Engineer: The target is NAD(+) diphosphatase from Pseudomonadota.

Target sequence: MAEIETLFAGADIDRATGMRHDAAALATAWQDPAARFLPVWEAQCLIRDGAAGRLTATELGARLPPPEQAVFLGLEAGAPRFAVQLASREMPADLGHFGGLRDLISMVPARDAALLAYARAMVNWHRQHRYCGACGAAVRLDEGGFVLRCTVEACGHRSFPRLDPAIIVLVHHDRHCLLGRQASWPEQRFSTIAGFVEPGEALEDAVRREVAEETNIHLAHCRYLGSQPWPFPASLMIGFHAAAATADIALNDGELAEARWFSRTDLAGGEVVLPPRASIAWRLIEAWFDAVPGPGLASLHRDGAFLRPAAVAPEQR

Starting minibinder: MEFTREHLNDPKFRKALMDALENTPPGIDPYDDDLSEEQRRYISDEARALLRFYDDNFDGGYYRRRR

The two are predicted to dock like this:
Amino acid sequence: MAEIETLFAGADIDRATGMRHDAAALATAWQDPAARFLPVWEAQCLIRDGAAGRLTATELGARLPPPEQAVFLGLEAGAPRFAVQLASREMPADLGHFGGLRDLISMVPARDAALLAYARAMVNWHRQHRYCGACGAAVRLDEGGFVLRCTVEACGHRSFPRLDPAIIVLVHHDRHCLLGRQASWPEQRFSTIAGFVEPGEALEDAVRREVAEETNIHLAHCRYLGSQPWPFPASLMIGFHAAAATADIALNDGELAEARWFSRTDLAGGEVVLPPRASIAWRLIEAWFDAVPGPGLASLHRDGAFLRPAAVAPEQR
Amino acid sequence: MEFTREHLNDPKFRKALMDALENTPPGIDPYDDDLSEEQRRYISDEARALLRFYDDNFDGGYYRRRR
Repeated sequence: MAEIETLFAGADIDRATGMRHDAAALATAWQDPAARFLPVWEAQCLIRDGAAGRLTATELGARLPPPEQAVFLGLEAGAPRFAVQLASREMPADLGHFGGLRDLISMVPARDAALLAYARAMVNWHRQHRYCGACGAAVRLDEGGFVLRCTVEACGHRSFPRLDPAIIVLVHHDRHCLLGRQASWPEQRFSTIAGFVEPGEALEDAVRREVAEETNIHLAHCRYLGSQPWPFPASLMIGFHAAAATADIALNDGELAEARWFSRTDLAGGEVVLPPRASIAWRLIEAWFDAVPGPGLASLHRDGAFLRPAAVAPEQR
Repeated sequence: MEFTREHLNDPKFRKALMDALENTPPGIDPYDDDLSEEQRRYISDEARALLRFYDDNFDGGYYRRRR
């Protein structure tokens, strides 16, 4: 069973995790003529010539930080890659175009967007976690930037990269799927159910809890379909299909203004505004929609257009 | 409406921010008041405010700086 494809996943890089613990190997990689640096300025990534900006040490010049302030990302086709934070007050536009992560989706190949998302996530983690959680002293980078170590020797506290896991789920029952809308959304806009995982939960526990709390629907089983790195600032979106055991919707917690069971014919009818085609929510809906014979969801939904009803046979819903 | 860093203390705000980022088409400038009728079918005033908050606090003011 194939996983769904998602944005920012699948960077083409060997993370080379063993090298993170080998100071001599990291020093050699830093000095390698093939080494390239991915600069991050104010949470923005460098884009050059329709690709991720991979600069040499010479191109960065005086802007290149010391190696102990960089993230070792790994080996891209055997060549070392580092993420580096630029400290300049002004955007260094002479290096190229710095872009916000959501804009990267349309400006570079998907594999490059994933590499930039990885670089940005690591630099942002360093930016947001500057003090020891045990004693309040400053921290420094260790282990290729994957550890934040307290600068007070007697404390010795270490922090590791953190992710905020969130489930996102398409619930189905019979030939229908469950979509919801918040009161503040346009009235025709619907999406899948999502929510953060809480301490003490397995992913499936969070799926069952969120669906029950928001819609009163109880689930028989859940199936993982794929996940999406979502560094806004540090989420991991974890996608599921779930079969409902019950069907009576009640909006008891006030999270949703409306929740409905939609047939494929309903979605094809042009009145429902679905999530953006690039989102994991879209991918979950598409995987369900396309599980029956007929035109796929993508053939009905084009670049901001409404779904078209003419291509969907009723008996297949 | 405008959000501040103090809103990050509210779990409902954090979820609303996640939802806005996931469910809003990429490349929409949250400071643009001249949205087309088509765009208004995808994005609310609240989502725009959430995206402005994100831009200023997590994306280096990318859109604000371009104005």

All structures and binding effects here are computed, not measured.

Does E to I at position 22, in the binder's second helix, improve binding, or is it a liability?

Analyst: It improves predicted binding. The glutamate rests against target W230 and hydrogen-bonds to the backbone of I280 and A281. Isoleucine gives up those bonds, keeps W230, and adds packing with target M237 and a backbone hydrogen bond to S279. This greasy patch probably suits a hydrocarbon better than a charge. The candidate becomes the parent.

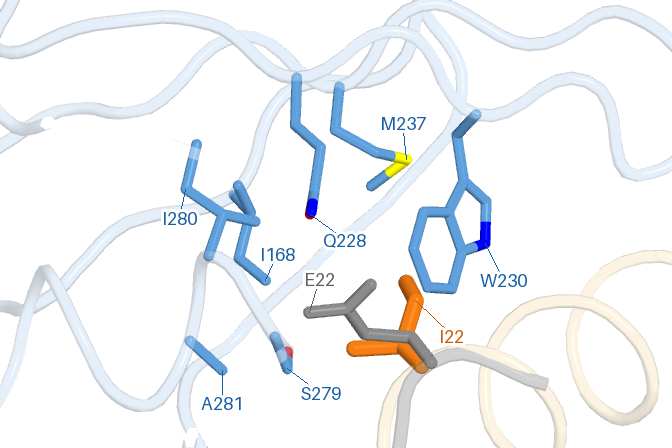
E to I at position 22, old side chain gray and new orange, with target residues including W230, M237 and S279 in blue. These views use one predicted model apiece and draw its polar contacts as dashes; the text counts only contacts that most of the models share.

Engineer: Should R to L at position 14, in the same helix, be considered a gain-of-binding variant?

Analyst: No, the predicted effect is neutral. Either side chain only grazes target F196, so leucine apparently finds little to bury itself against. The parent stays.

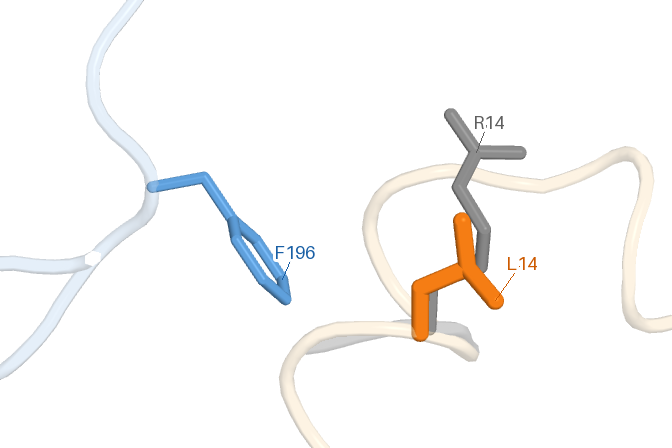
R to L at position 14, beside target F196.

Engineer: If A to V at position 47, in the fourth helix, goes into the binder, is the complex more or less stable?

Analyst: More stable, as modelled. Alanine has no lasting target contact, whereas valine reaches target W185, plausibly covering part of its ring. Elsewhere, binder T24 gains a hydrogen bond to target R189, and binder E46 loses one to target S184. Valine is carried forward.

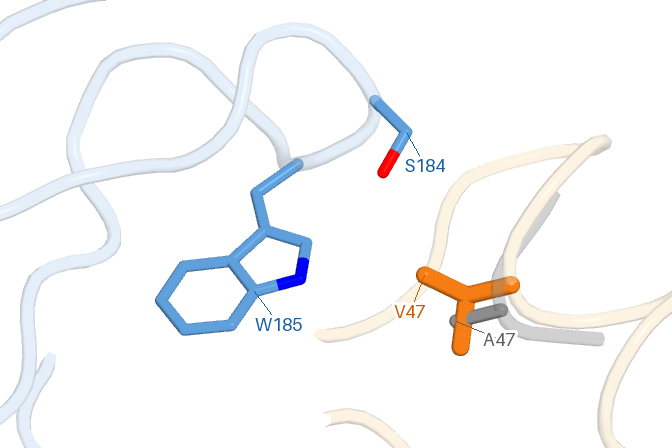
A to V at position 47, with target S184 and W185.

Engineer: Is D to L at position 19 in the second helix, together with I to M at loop position 43, likely to hurt the interaction?

Analyst: No, the pair is predicted to help. Aspartate hydrogen-bonds to target Q182 but sits near the negative charge of target E255. Leucine packs against Q182 without that repulsion. Position 43 only brushes target P186 either way. Charge relief is a reasonable explanation, though neither substitution is tested alone. Both enter the parent.

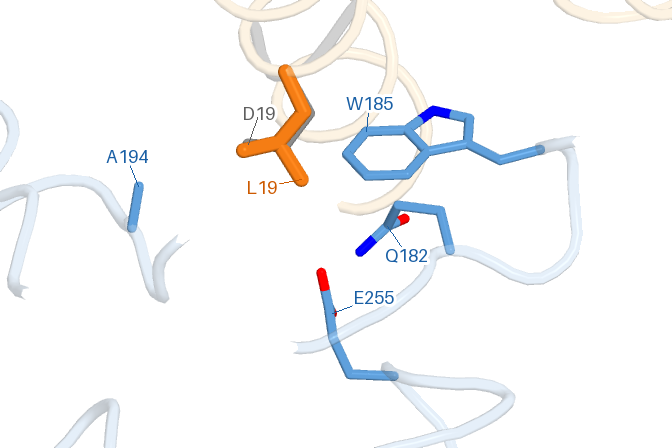
D to L at position 19, with target Q182, W185, A194 and E255.

Engineer: True or false: compared with the parent, Q to E at position 39, in the third helix, changes binding very little.

Analyst: True, by prediction. Glutamine leans on target F306 and glutamate loses that contact, which suggests it contributes little. The parent keeps glutamine.

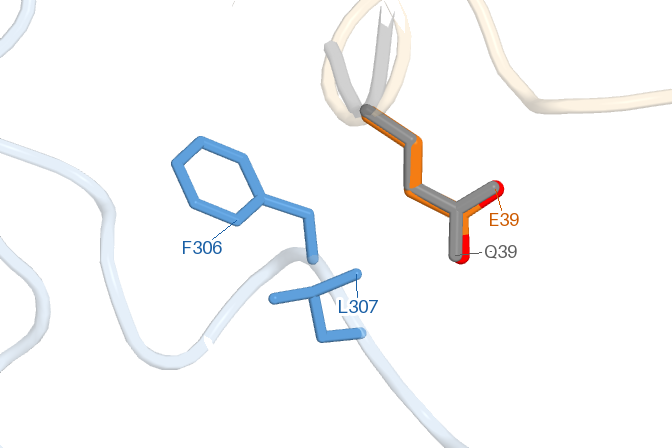
Q to E at position 39, near target F306 and L307.

Engineer: By your best estimate, does F to Y at position 58, in the fourth helix, strengthen, weaken or preserve binding?

Analyst: It preserves computed binding. Both rings lie against target P233, and the backbone hydrogen bond to target R120 persists. The added hydroxyl finds no steady partner, and phenylalanine stays.

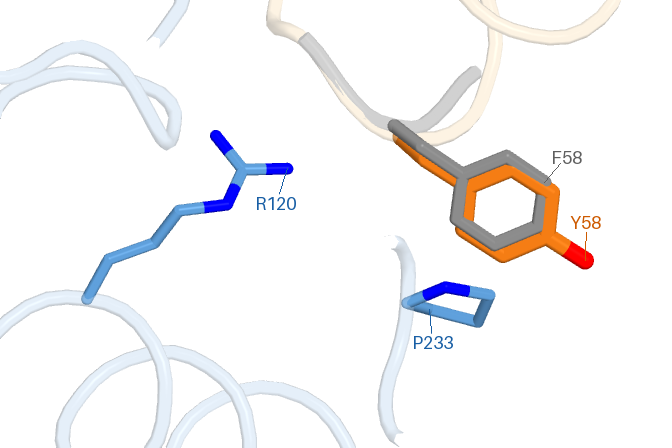
F to Y at position 58, with target R120 and P233.

Engineer: Is P to L at position 26, in the loop after the second helix, an improvement or a liability?

Analyst: Neither; it's predicted to be neutral. Leucine keeps proline's contacts with target R102 and I105 and also reaches F8 and W230. However, binder M18 loses its packing with target M237, and the loop's backbone hydrogen bonds rearrange. Gains and losses may cancel. Proline remains.

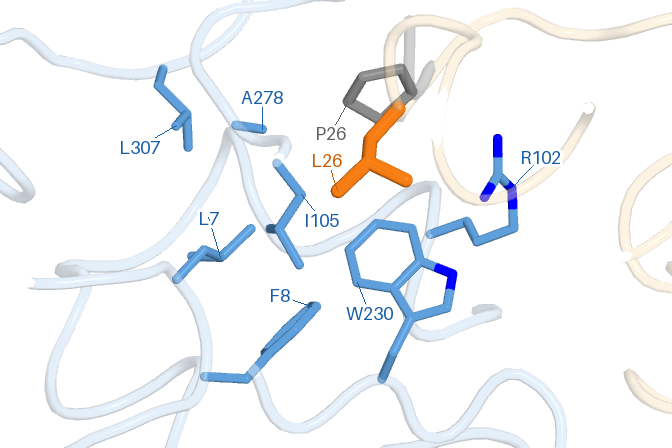
P to L at position 26, with target F8, R102, I105 and W230.

Engineer: Does Q to G at position 39 plus Y to F at position 42, both in the third helix, count as a gain-of-binding candidate?

Analyst: No, it loses predicted binding. Glycine drops the contact with target F306. Phenylalanine touches F306 and still packs against target R189 and V273, but lacks tyrosine's hydrogen bond to the backbone of target L274. The cost could come from that bond or from glycine loosening the helix; this pair cannot separate them. Neither is kept.

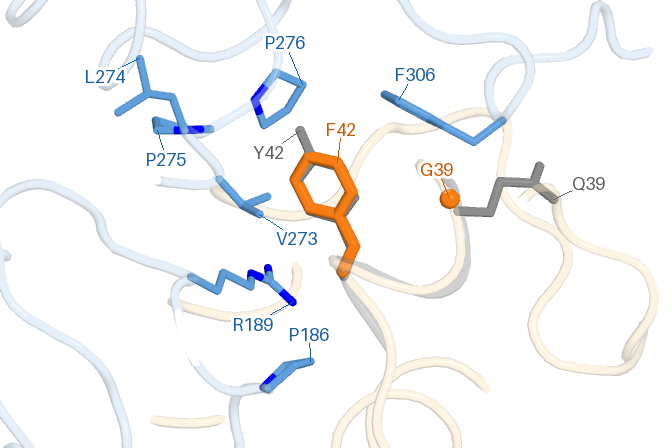
Q to G at position 39 and Y to F at position 42, with target R189, V273, L274 and F306.

Engineer: With Q to M at position 39, would the complex be more or less stable?

Analyst: About equally stable, in the prediction. Methionine fails to hold glutamine's contact with target F306, and binder P25 loses it too, while binder E38 picks up target A305. Contacts along this target loop seem easily traded. The parent is unchanged.

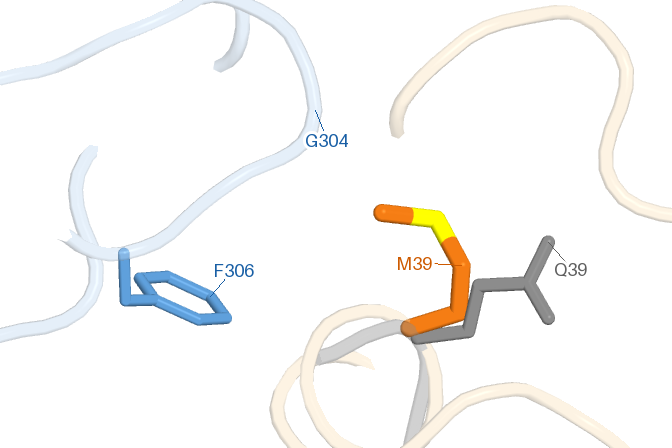
Q to M at position 39, near target G304 and F306.

Engineer: Is S to T at position 44, in the loop before the fourth helix, likely to hurt the interaction?

Analyst: No, it is expected to stay about the same. Threonine keeps serine's hydrogen bond to the backbone of target S184 and adds packing against W185 and P186. The contacts don't explain why that brings no gain. Serine stays.

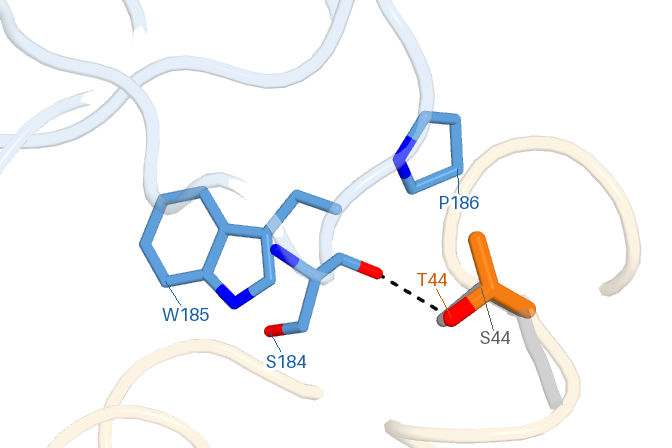
S to T at position 44, with target S184, W185 and P186.

Engineer: True or false: Y to F at position 42, on its own, changes the parent's binding very little.

Analyst: True, as computed. The hydrogen bond to target L274 disappears, while the ring still sits against target R189 and V273. The hydroxyl therefore looks dispensable, and the earlier pair's loss points to glycine, alone or in combination. The parent retains tyrosine.

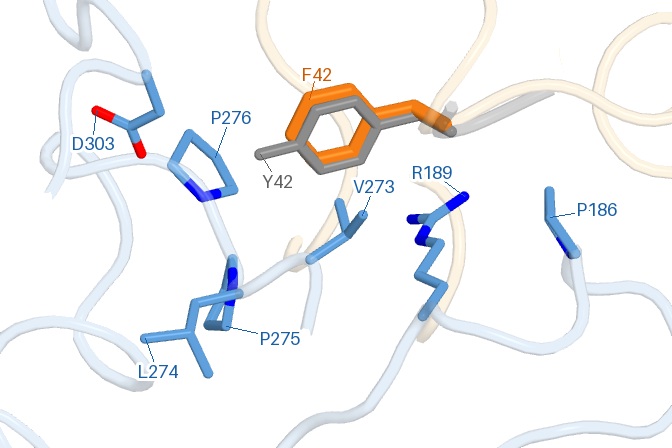
Y to F at position 42, with target R189, V273 and L274.

Engineer: Would you estimate that Q to I at position 39 strengthens, weakens or preserves binding?

Analyst: Preserves it, by this prediction. Isoleucine contacts target F306 as glutamine does. Since glutamate and methionine fare similarly without that contact, glycine's likelier drawback is its backbone flexibility. Glutamine remains.

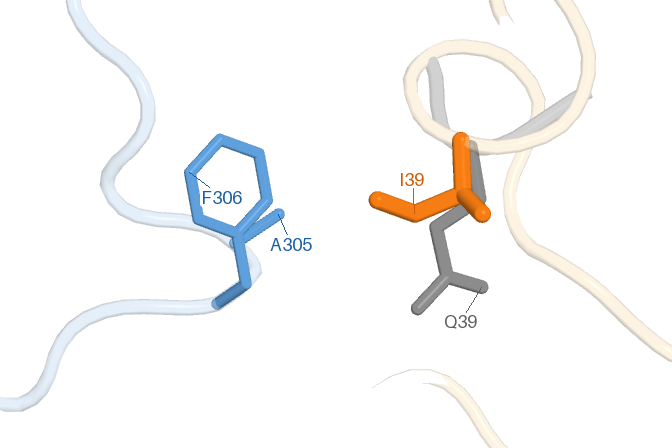
Q to I at position 39, beside target A305 and F306.

Engineer: Does Y to M at position 42 improve binding, or is it a liability?

Analyst: It's a predicted liability. The backbone hydrogen bond to target R189 survives, but packing against R189 and V273 goes, along with the bond to target L274. Phenylalanine loses that last bond harmlessly, so the ring's packing seems to be what matters. The parent stands.

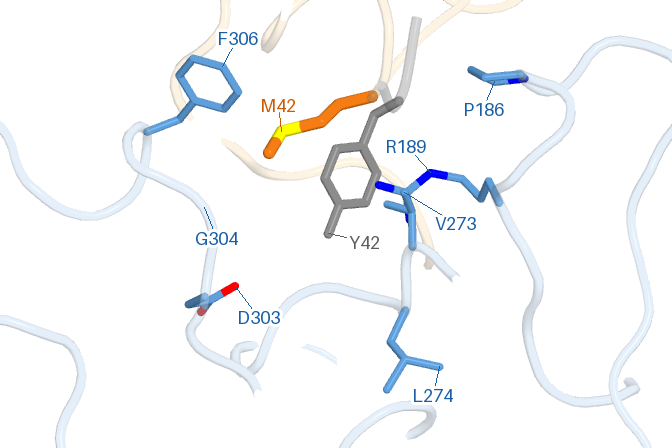
Y to M at position 42, with target R189, V273 and L274.

Engineer: Is I to M at position 22, with T to Q at position 24 in the following loop, a gain-of-binding candidate?

Analyst: No, predicted binding falls sharply. Methionine still meets target W230 and M237 but loses isoleucine's packing and backbone hydrogen bond with S279. Threonine hydrogen-bonds to target R189 and, through its backbone, to R102; glutamine makes neither bond and only skims target R189 and P276. The two beta-branched residues may hold this helix end and loop in shape, but neither substitution can be blamed separately. Both are dropped.

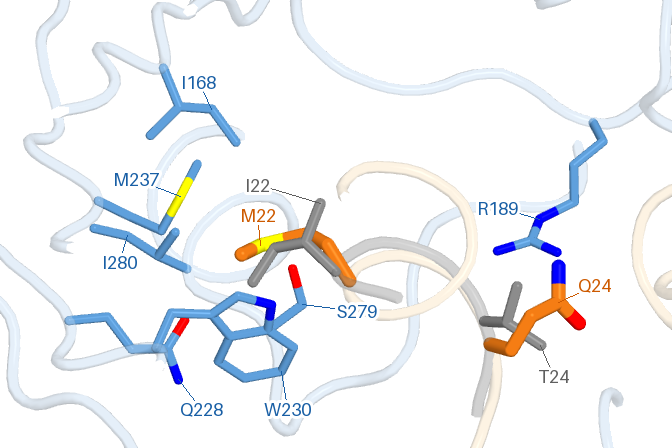
I to M at position 22 and T to Q at position 24, with target R189, W230, M237 and S279.

Engineer: Which design comes out best?

Analyst: The one carrying E to I at position 22, A to V at 47, D to L at 19 and I to M at 43. It is predicted to bind far better than the start, with a confidently modelled interface.

Final sequence: MEFTREHLNDPKFRKALMLALINTPPGIDPYDDDLSEEQRRYMSDEVRALLRFYDDNFDGGYYRRRR

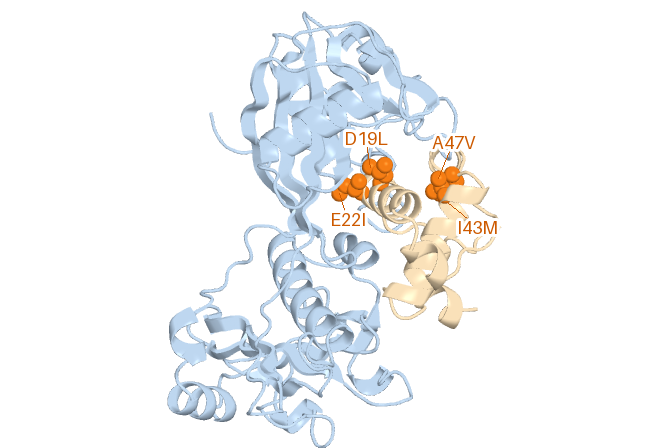
The whole final complex, target pale blue and binder pale orange, with side chains that differ from the start as orange spheres.

Engineer: What does this target want from a binder?

Analyst: The predictions favor a hydrophobic face on the binder's second helix: isoleucine at 22 against target W230 and M237, and probably an uncharged residue such as leucine at 19. They also favor valine at 47 against target W185, and an aromatic ring at 42 against target R189 and V273.

Other modelled contacts go untested by substitution. Binder K15 forms salt bridges with target E210, E214 and E255, binder M18 lies against target F196, and binder Y54 and D59 engage target R120.

Binder positions 14, 26, 39, 44 and 58 tolerate the single substitutions tried, and extra contacts there bring no predicted gain. The predictions argue against glutamate at 22, losing the ring at 42, and replacing I22 and T24 together with methionine and glutamine. Less certainly, they disfavor an acid at 19 beside target E255, and glycine within the helix at 39.